Interviewer: What surface of the target does this binder cover?

Designer: A stretch of beta sheet, with nearby loops and the chain's end, on LolA, the outer membrane lipoprotein carrier protein of Owenweeksia hongkongensis. All structures and binding outcomes here come from computation, not measurement.

Interviewer: The target sequence is: MRFKNILLLSFFLVASLLQAQSIPSPFLSDSSYVFASKMQYKDMVMQGYLAVQYTDACNFRASVNTTMGSTLLDLEWKDGVCTEHYVMDKLDNRFILNALKSDFELLFLQTLQKGKWKQDSIKKVSGHKYYLTFENDKLQQVDDKNWLGKLRRSLLFDYKNDDTQLKSIQLKHHNFALLLELTPLD

The starting 63-residue minibinder is: MKILDVKKPGPDRFVVVVRYKGRVYIFRVSKDGDTVRATLLNAPNDPSAEIVAEILRKLFRLR

The two are predicted to dock like this:
Amino acid sequence: MRFKNILLLSFFLVASLLQAQSIPSPFLSDSSYVFASKMQYKDMVMQGYLAVQYTDACNFRASVNTTMGSTLLDLEWKDGVCTEHYVMDKLDNRFILNALKSDFELLFLQTLQKGKWKQDSIKKVSGHKYYLTFENDKLQQVDDKNWLGKLRRSLLFDYKNDDTQLKSIQLKHHNFALLLELTPLD
Amino acid sequence: MKILDVKKPGPDRFVVVVRYKGRVYIFRVSKDGDTVRATLLNAPNDPSAEIVAEILRKLFRLR
């Protein structure tokens, strides 16, 4: 291949990679995950488990179960559609449930698979801008700002000291007193 | 099979989180006399009897 053709091919390969660049996932090697979960709303704290099973890169089922053995949520995303297999009565409020669905979409990086890159670390999705912070090629933080630039949510990933395993995930709402804390069980 | 967590919400009731062949299962386990029942909480498919039997062996040390 001539030098000129190599440069042109390299430019197309780089441009294609930038356009098709996926976000490095902290959930790298498994299709099934489970977290000890803590949901805090103001002074109310609910503890349980969040289990996620992927059927492919874009489709997954998420359940939230209490440490007492009850089910809070059982939600399934398939082809961009969320099916509500179970929602406990206290969470069966349209605004609360939609916030939780949006949170799961962000937590499991479905939101960030959509939209357009504005810059290397800023992705625009559905009128929101997502600011991504990386350290050593690992996603550390995602800040969700609305179109007016107001910070709505922060998603934080904390890694173990050797930087190889996820230690915890925190999803913080800034205008809604909801905090999700997730700790991998394995 | 790896048991990831066990909670005991009552004297004869347990919540057990296991990983088996790459998949995560959350069970509610109840004991009623000599009968032990396991209910799957987090997945649409019923677990195999092998999974349930292994949980019972590990939880109650039965052979």
């Amino acid at each position: 291949m001539r030098f000129k053709n190599i440069l042109l091919l390299s430019f197309f390969l780089v441009a294609s990679l930038l356009q098709a660049q996926s976000i490095p996932s902290p959930f790298l090697s498994d299709s099934s995950y489970v977290f000890a979960s803590k949901m805090q709303y103001k002074d109310m704290v609910m503890q349980g488990y969040l289990a996620v099973q992927y059927t492919d890169a874009c489709n997954f089922r998420a359940s939230v179960n209490t440490t007492m053995g009850s089910t809070l949520l059982d939600l399934e995303w398939k082809d961009g559609v969320c099916t509500e297999h179970y929602v406990m009565d206290k969470l069966d409020n349209r605004f609360i449930l939609n916030a939780l669905k949006s949170d799961f979409e962000l937590l499991f990086l479905q939101t960030l698979q959509k939209g357009k890159w504005k810059q290397d670390s800023i992705k625009k999705v559905s009128g929101h801008k997502y600011y991504l912070t990386f350290e050593n090629d690992k996603l550390q933080q995602v800040d969700d700002k609305n179109w007016l630039g107001k910070l709505r949510r922060s998603l934080l990933f904390d890694y173990k000291n050797d930087d190889t395993q996820l230690k915890s995930i925190q999803l913080k709402h800034h205008n809604f007193a909801l905090l999700l804390e997730l700790t991998p069980l394995d | 099979m790896k048991i990831l967590d066990v909670k005991k919400p009552g004297p004869d009731r347990f919540v057990v989180v296991v990983r088996y062949k790459g998949r995560v299962y959350i069970f509610r386990v109840s004991k009623d006399g000599d009968t032990v029942r396991a209910t799957l909480l987090n997945a649409p498919n019923d677990p195999s009897a092998e999974i349930v039997a292994e949980i019972l062996r590990k939880l109650f040390r039965l052979r």

Take V17A, V24I, A38V and L41A together. How is the favourability of binding affected?

Designer: Binder Val17, in strand 2, rests on target Val34, Tyr49 and Leu185. Val24 meets target Ser32 and Val34, loop residue Leu41 meets target Gly69, and Ala38 has no steady contact. Predicted favourability drops sharply, and no reliable pose emerges. Lost hydrophobic packing may contribute, but no single mutation can be blamed.

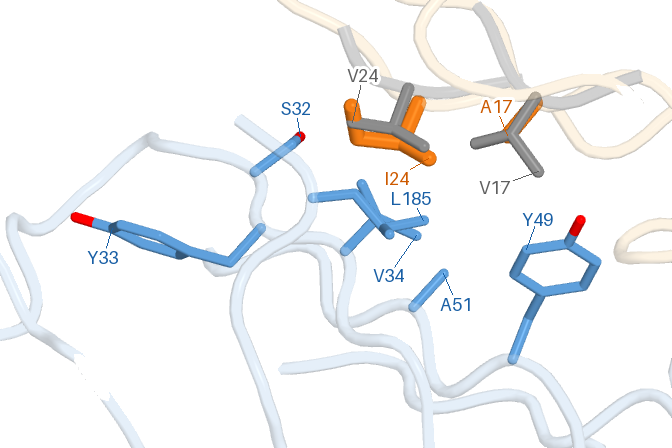
V24I and V17A near target Ser32, Val34, Tyr49 and Leu185, with old side chains gray, new ones orange and target residues blue. These views use one predicted model apiece and draw its polar contacts as dashes; the text goes by what most predictions agree on, which may be fewer bonds.

Interviewer: The starting design remains the parent, then. Would K7V, P9Y, V15Y and R19I hurt how it sticks?

Designer: Binder Lys7 lies against target Thr67, and Pro9 and Val15 against Met68. Arg19 hydrogen-bonds to the target's Ser32 backbone and forms a salt bridge with Asp186. Yes, the set is predicted to hurt badly, leaving the placement uncertain. Isoleucine cannot make arginine's polar links, and the tyrosines may crowd the loop.

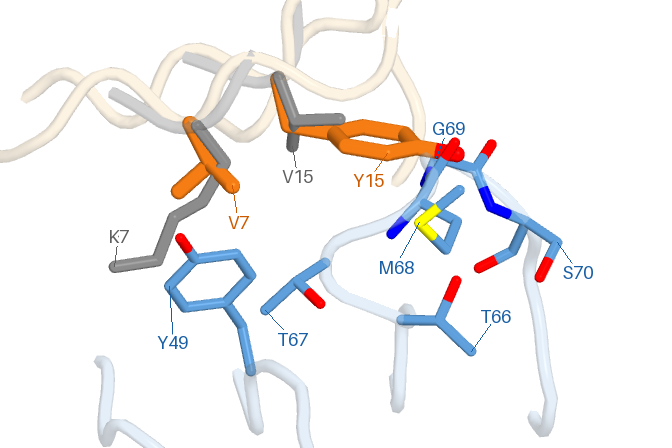
V15Y and K7V, overlaid on the parent's pose, near target Tyr49, Thr67 and Met68.

Interviewer: Would a mutant with D5Y, P9L, V17R and P44Y outcompete the parent?

Designer: Besides Pro9 and Val17, this changes binder Asp5, which hydrogen-bonds to target Tyr49, and Pro44, which touches target Arg61. No, it would plausibly lose by far, and the model cannot place it convincingly. A charge in Val17's hydrophobic setting is one suspect.

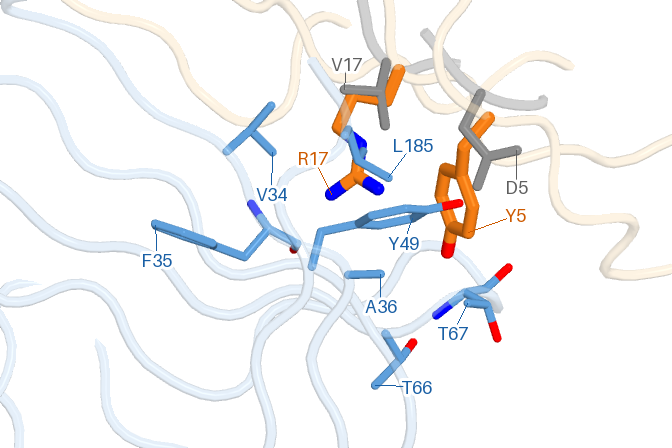
V17R and D5Y, overlaid on the parent's pose, near target Val34, Tyr49 and Leu185.

Interviewer: Is V17A alone worth it, at that contact with target Val34, Tyr49 and Leu185?

Designer: Probably not; binding is predicted to fall. Alanine only grazes Leu185 and loses the other partners, suggesting that valine's branches fill space this patch needs filled.

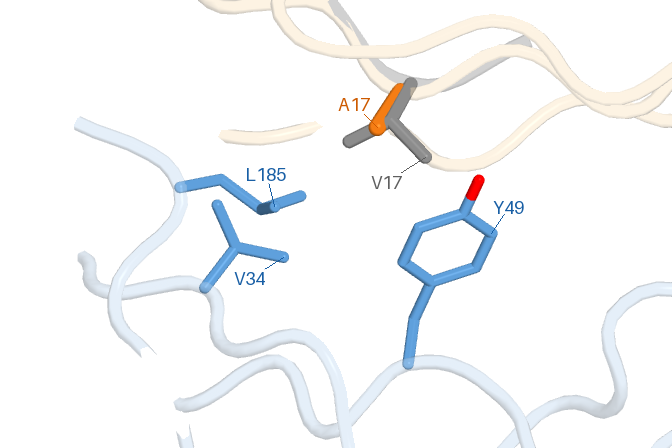
V17A beside target Val34, Tyr49 and Leu185.

Interviewer: Imagine only R61E, at the binder's own Arg61, a loop residue with no steady target contact. How would affinity compare?

Designer: Predicted affinity is roughly unchanged. Glutamate also stays clear of the target, which probably explains why the charge reversal is tolerated. The parent keeps arginine.

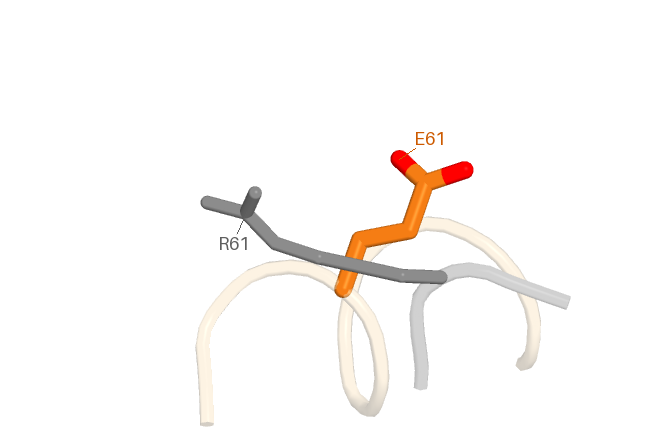
R61E, with no target residue near enough to draw.

Interviewer: What do L4E, D5Q, L41F and N42S do to the favourability of binding?

Designer: Binder Leu4 sits against target Leu185 and Asp186, Asp5 against Tyr49, and Leu41 against Gly69, while Asn42 brushes Ala51, Ser63 and Asn65. Computed favourability falls steeply, with no dependable pose. Glutamate might be repelled by Asp186, though the mutations aren't separated.

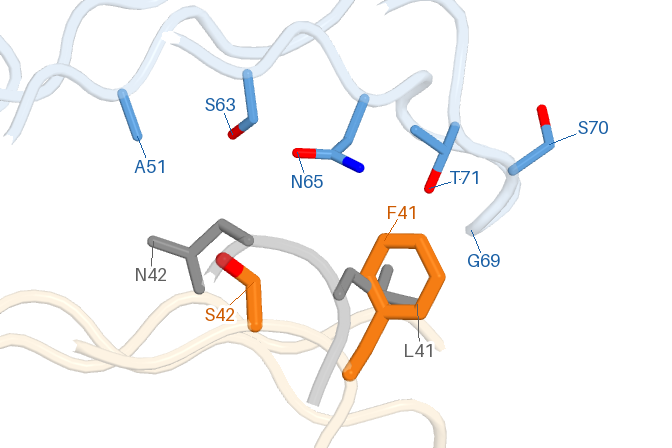
L41F and N42S, overlaid on the parent's pose, near target Ser63, Asn65 and Gly69.

Interviewer: Would R13Q, R23K, I26V and D32R hurt?

Designer: Binder Ile26, in strand 3, leans on target Tyr49, and Arg23 skims Ser32 and Gln53. Arg13 and Asp32 have no steady partners. No, likely no real effect is the prediction. Val26 touches target Asn65 instead, and Leu41 gains a backbone hydrogen bond to it, perhaps compensating. The other positions stay peripheral, and the parent stands.

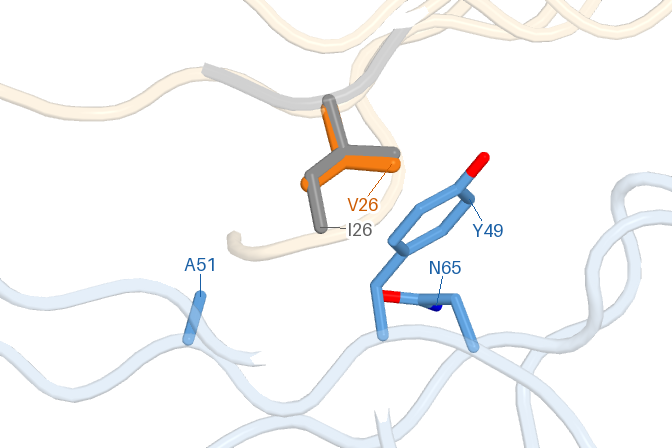
I26V beside target Tyr49, Ala51 and Asn65.

Interviewer: Binder Leu4 covers target Leu185 and Asp186 from strand 1. Would L4Y outcompete the parent?

Designer: No, it is predicted to lose. Tyrosine adds contact with target Val34, and binder Lys2 gains a hydrogen bond to Asp186's backbone. But Arg19's salt bridge moves from target Asp186 to Asp30, so the larger ring may disturb a better arrangement.

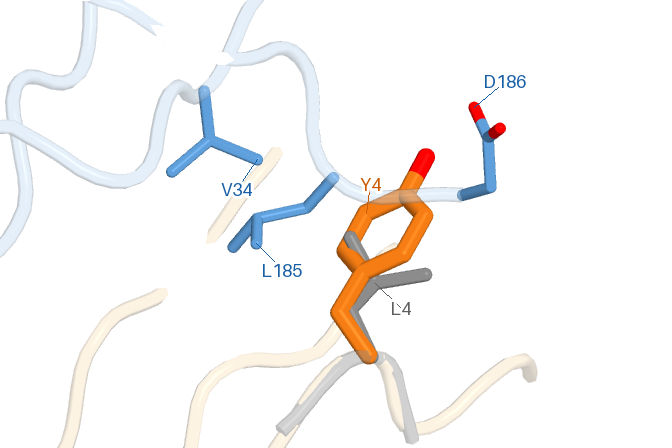
L4Y beside target Val34, Leu185 and Asp186.

Interviewer: Are D5L, V17R, R19F and I26Y worth making?

Designer: Binder Asp5, Val17 and Ile26 all meet target Tyr49, and Arg19 links Ser32 and Asp186. Probably not; a large loss is predicted, with no trustworthy pose. Removing polar links while charging the hydrophobic patch could account for it.

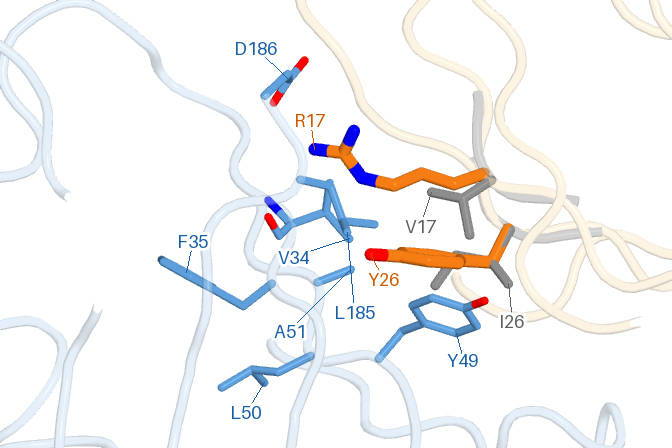
V17R and I26Y, overlaid on the parent's pose, near target Val34, Tyr49 and Leu185.

Interviewer: Suppose the only difference is R19H, replacing that strand 2 link to target Ser32 and Asp186. How does affinity compare?

Designer: It is predicted to be far lower. Histidine scarcely reaches Asp186 and loses the Ser32 hydrogen bond, while binder Val24 stops packing against Ser32. Arginine's length and charge both seem important, which fits the poor showing of the other replacements here.

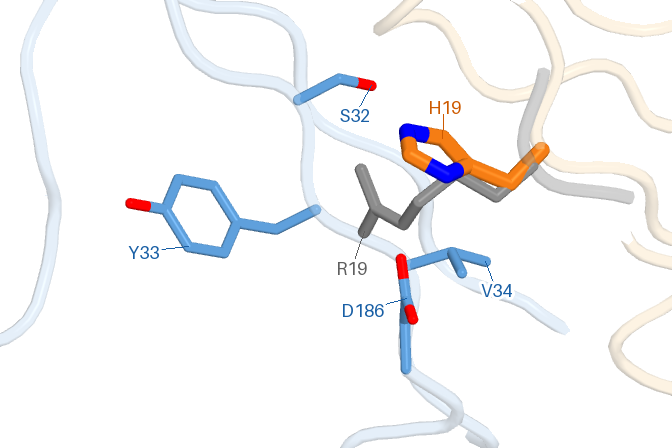
R19H beside target Ser32, Val34 and Asp186.

Interviewer: Binder Val24, in strand 3, touches target Ser32 and Val34, with a backbone hydrogen bond to Ser32. How does V24A affect favourability?

Designer: It is essentially unaffected in the model. Alanine keeps the Val34 contact and the hydrogen bond, which needs no particular side chain, so the extra bulk appears dispensable. The parent retains valine.

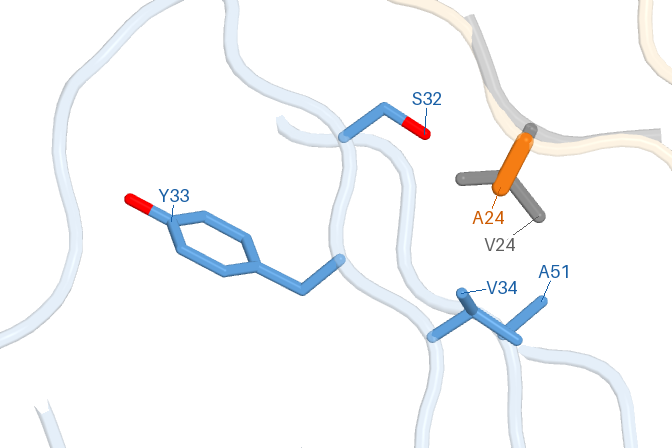
V24A beside target Ser32 and Val34.

Interviewer: Would V15L, R19Y, R23K and R28K hurt?

Designer: Binder Val15 touches target Met68, Arg19 holds Ser32 and Asp186, Arg23 is marginal, and Arg28 hydrogen-bonds to Gly69's backbone. Yes, they're predicted to hurt greatly, and the pose becomes unreliable. Losing Arg19 could suffice, so this says little about the others.

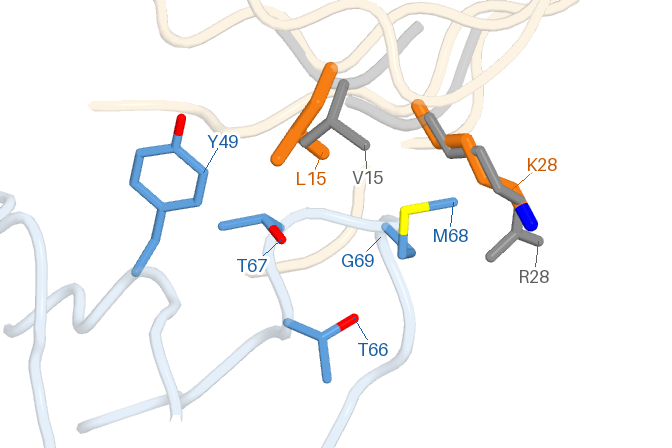
V15L and R28K near target Thr67, Met68 and Gly69.

Interviewer: Binder Ala43 sits in a loop without steady target contact. Would A43F outcompete the parent?

Designer: Yes, it is predicted to, and it becomes the parent. The ring lies across target Gln53, Arg61, Ala62, Ser63 and Asp74. Even polar side chains offer carbon surfaces to pack against, and covering them apparently outweighs Val24's lost packing on Ser32.

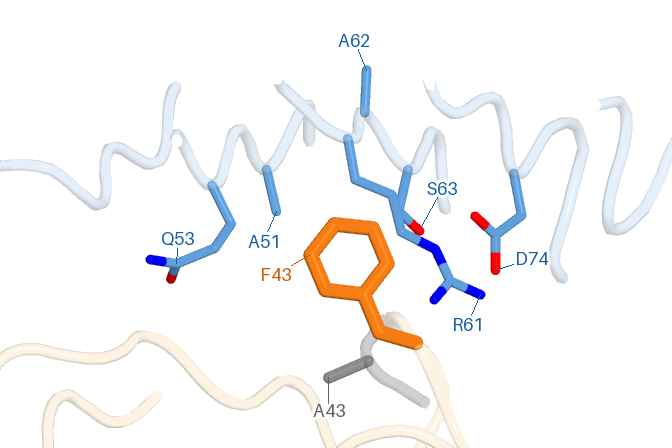
A43F beside target Gln53, Arg61, Ala62, Ser63 and Asp74.

Interviewer: With that ring resting on a largely polar patch, is F43Q worth it?

Designer: Probably not; predicted binding falls. Glutamine, like alanine, finds no steady contact. The patch seems to reward a broad, rigid face over a flexible polar chain, so Phe43 stays.

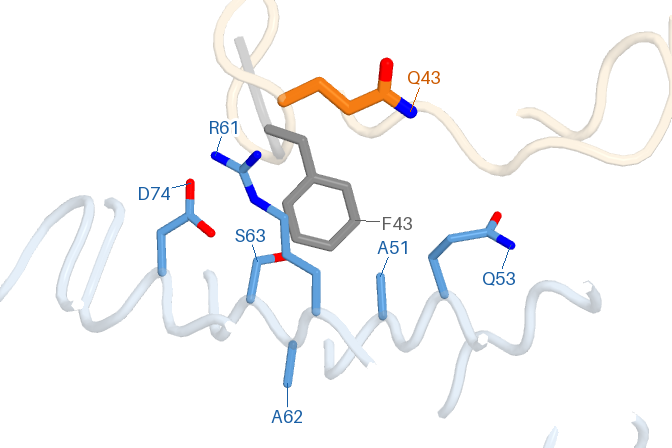
F43Q beside target Gln53, Arg61, Ser63 and Asp74.

Interviewer: Picture just I55V, in the binder's helix, where isoleucine has no steady target contact. How would affinity compare?

Designer: It should be comparable, by prediction. Valine doesn't engage the target either. Binder Phe43 picks up target Ala51 and Val52, without evident benefit, and the parent keeps isoleucine.

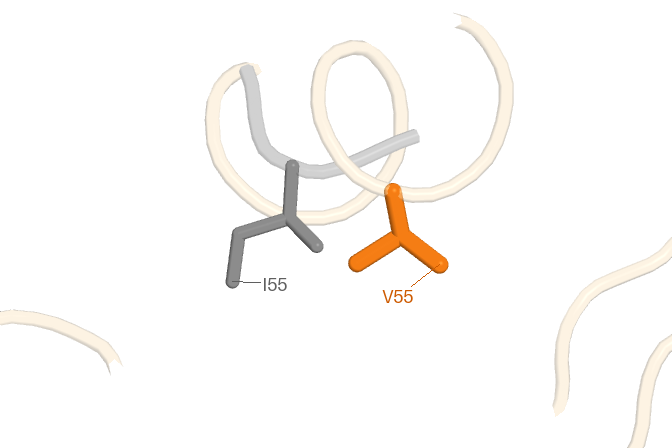
I55V, with the old binder overlaid on the new pose and no target residue near enough to draw.

Interviewer: How do K2R, K7H, P9A and R23K affect favourability?

Designer: In this parent, binder Lys2 grazes target Asp186, Lys7 touches Thr67, Pro9 touches Met68, and Arg23 hydrogen-bonds to Gln53. Predicted favourability goes up, and all four are carried forward. Arg2 forms a salt bridge with Asp186, and binder Asp46 gains one with target Arg61. His7 and Ala9 keep the loop contacts, while Lys23 loses the hydrogen bond. The new charge pairs may explain the gain, but no mutation earns individual credit.

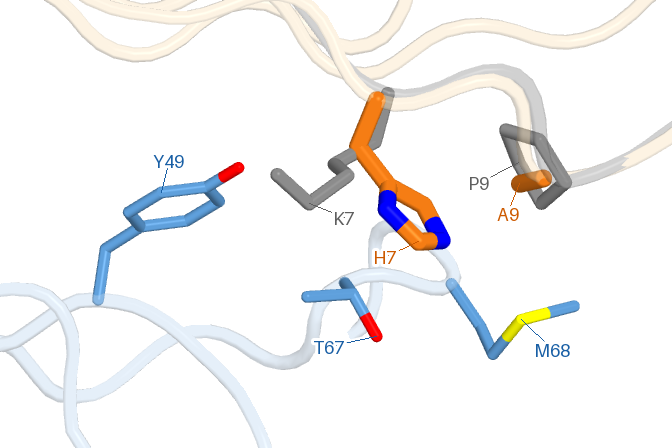
K7H and P9A near target Tyr49, Thr67 and Met68.

Interviewer: Would R2E, R13A, R19F and R28Q hurt?

Designer: Binder Arg2 and Arg19 both pair with target Asp186, Arg19 also bonds to Ser32, Arg13 brushes Met68, and Arg28 bonds to Gly69. Yes, a severe loss is predicted, with no credible pose. Asp186 loses its positive partners and may face a like charge, a plausible cause.

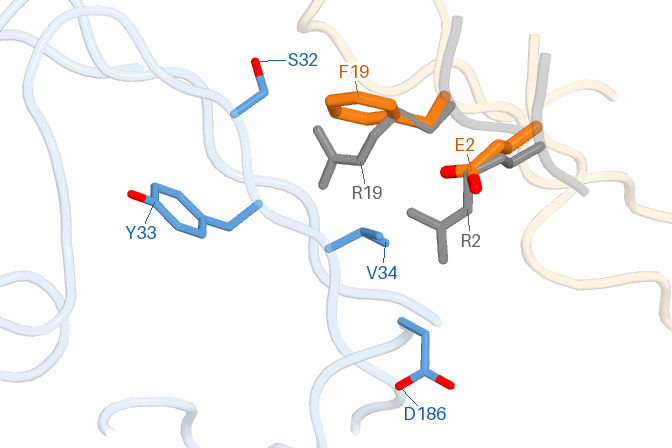
R19F and R2E near target Ser32, Val34 and Asp186.

Interviewer: Which design comes out best overall?

Designer: The one carrying A43F, K2R, K7H, P9A and R23K, with a confidently modelled interface and far better predicted binding than the start. Its sequence is: MRILDVHKAGPDRFVVVVRYKGKVYIFRVSKDGDTVRATLLNFPNDPSAEIVAEILRKLFRLR

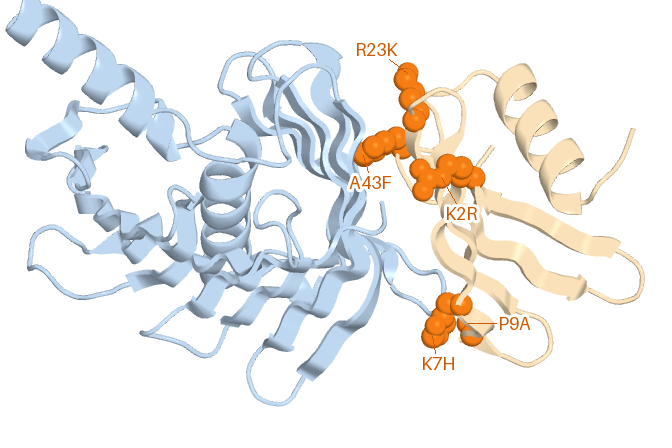
The final complex, target pale blue and binder pale orange, with side chains that differ from the start as orange spheres.

Interviewer: What does this target want from a binder?

Designer: The predictions most clearly favor arginine at binder position 19 for target Ser32 and Asp186, valine at 17 for the Val34, Tyr49 and Leu185 patch, and phenylalanine at 43 over Arg61, Ser63 and Asp74. Leucine is preferred to tyrosine at 4.

The best model also pairs binder Arg2 with target Asp186, Asp46 with Arg61, Asp5 with Tyr49 and Arg28 with Gly69, while His7, Ala9 and Val15 line the Thr67 and Met68 loop. None of those is tested alone. Binder positions 24, 55 and 61 tolerate their single substitutions.

The predictions argue against replacing Arg19, shrinking Val17 or making position 43 small or polar. Less certainly, they disfavor a charge at 17 and acidic side chains near target Asp186.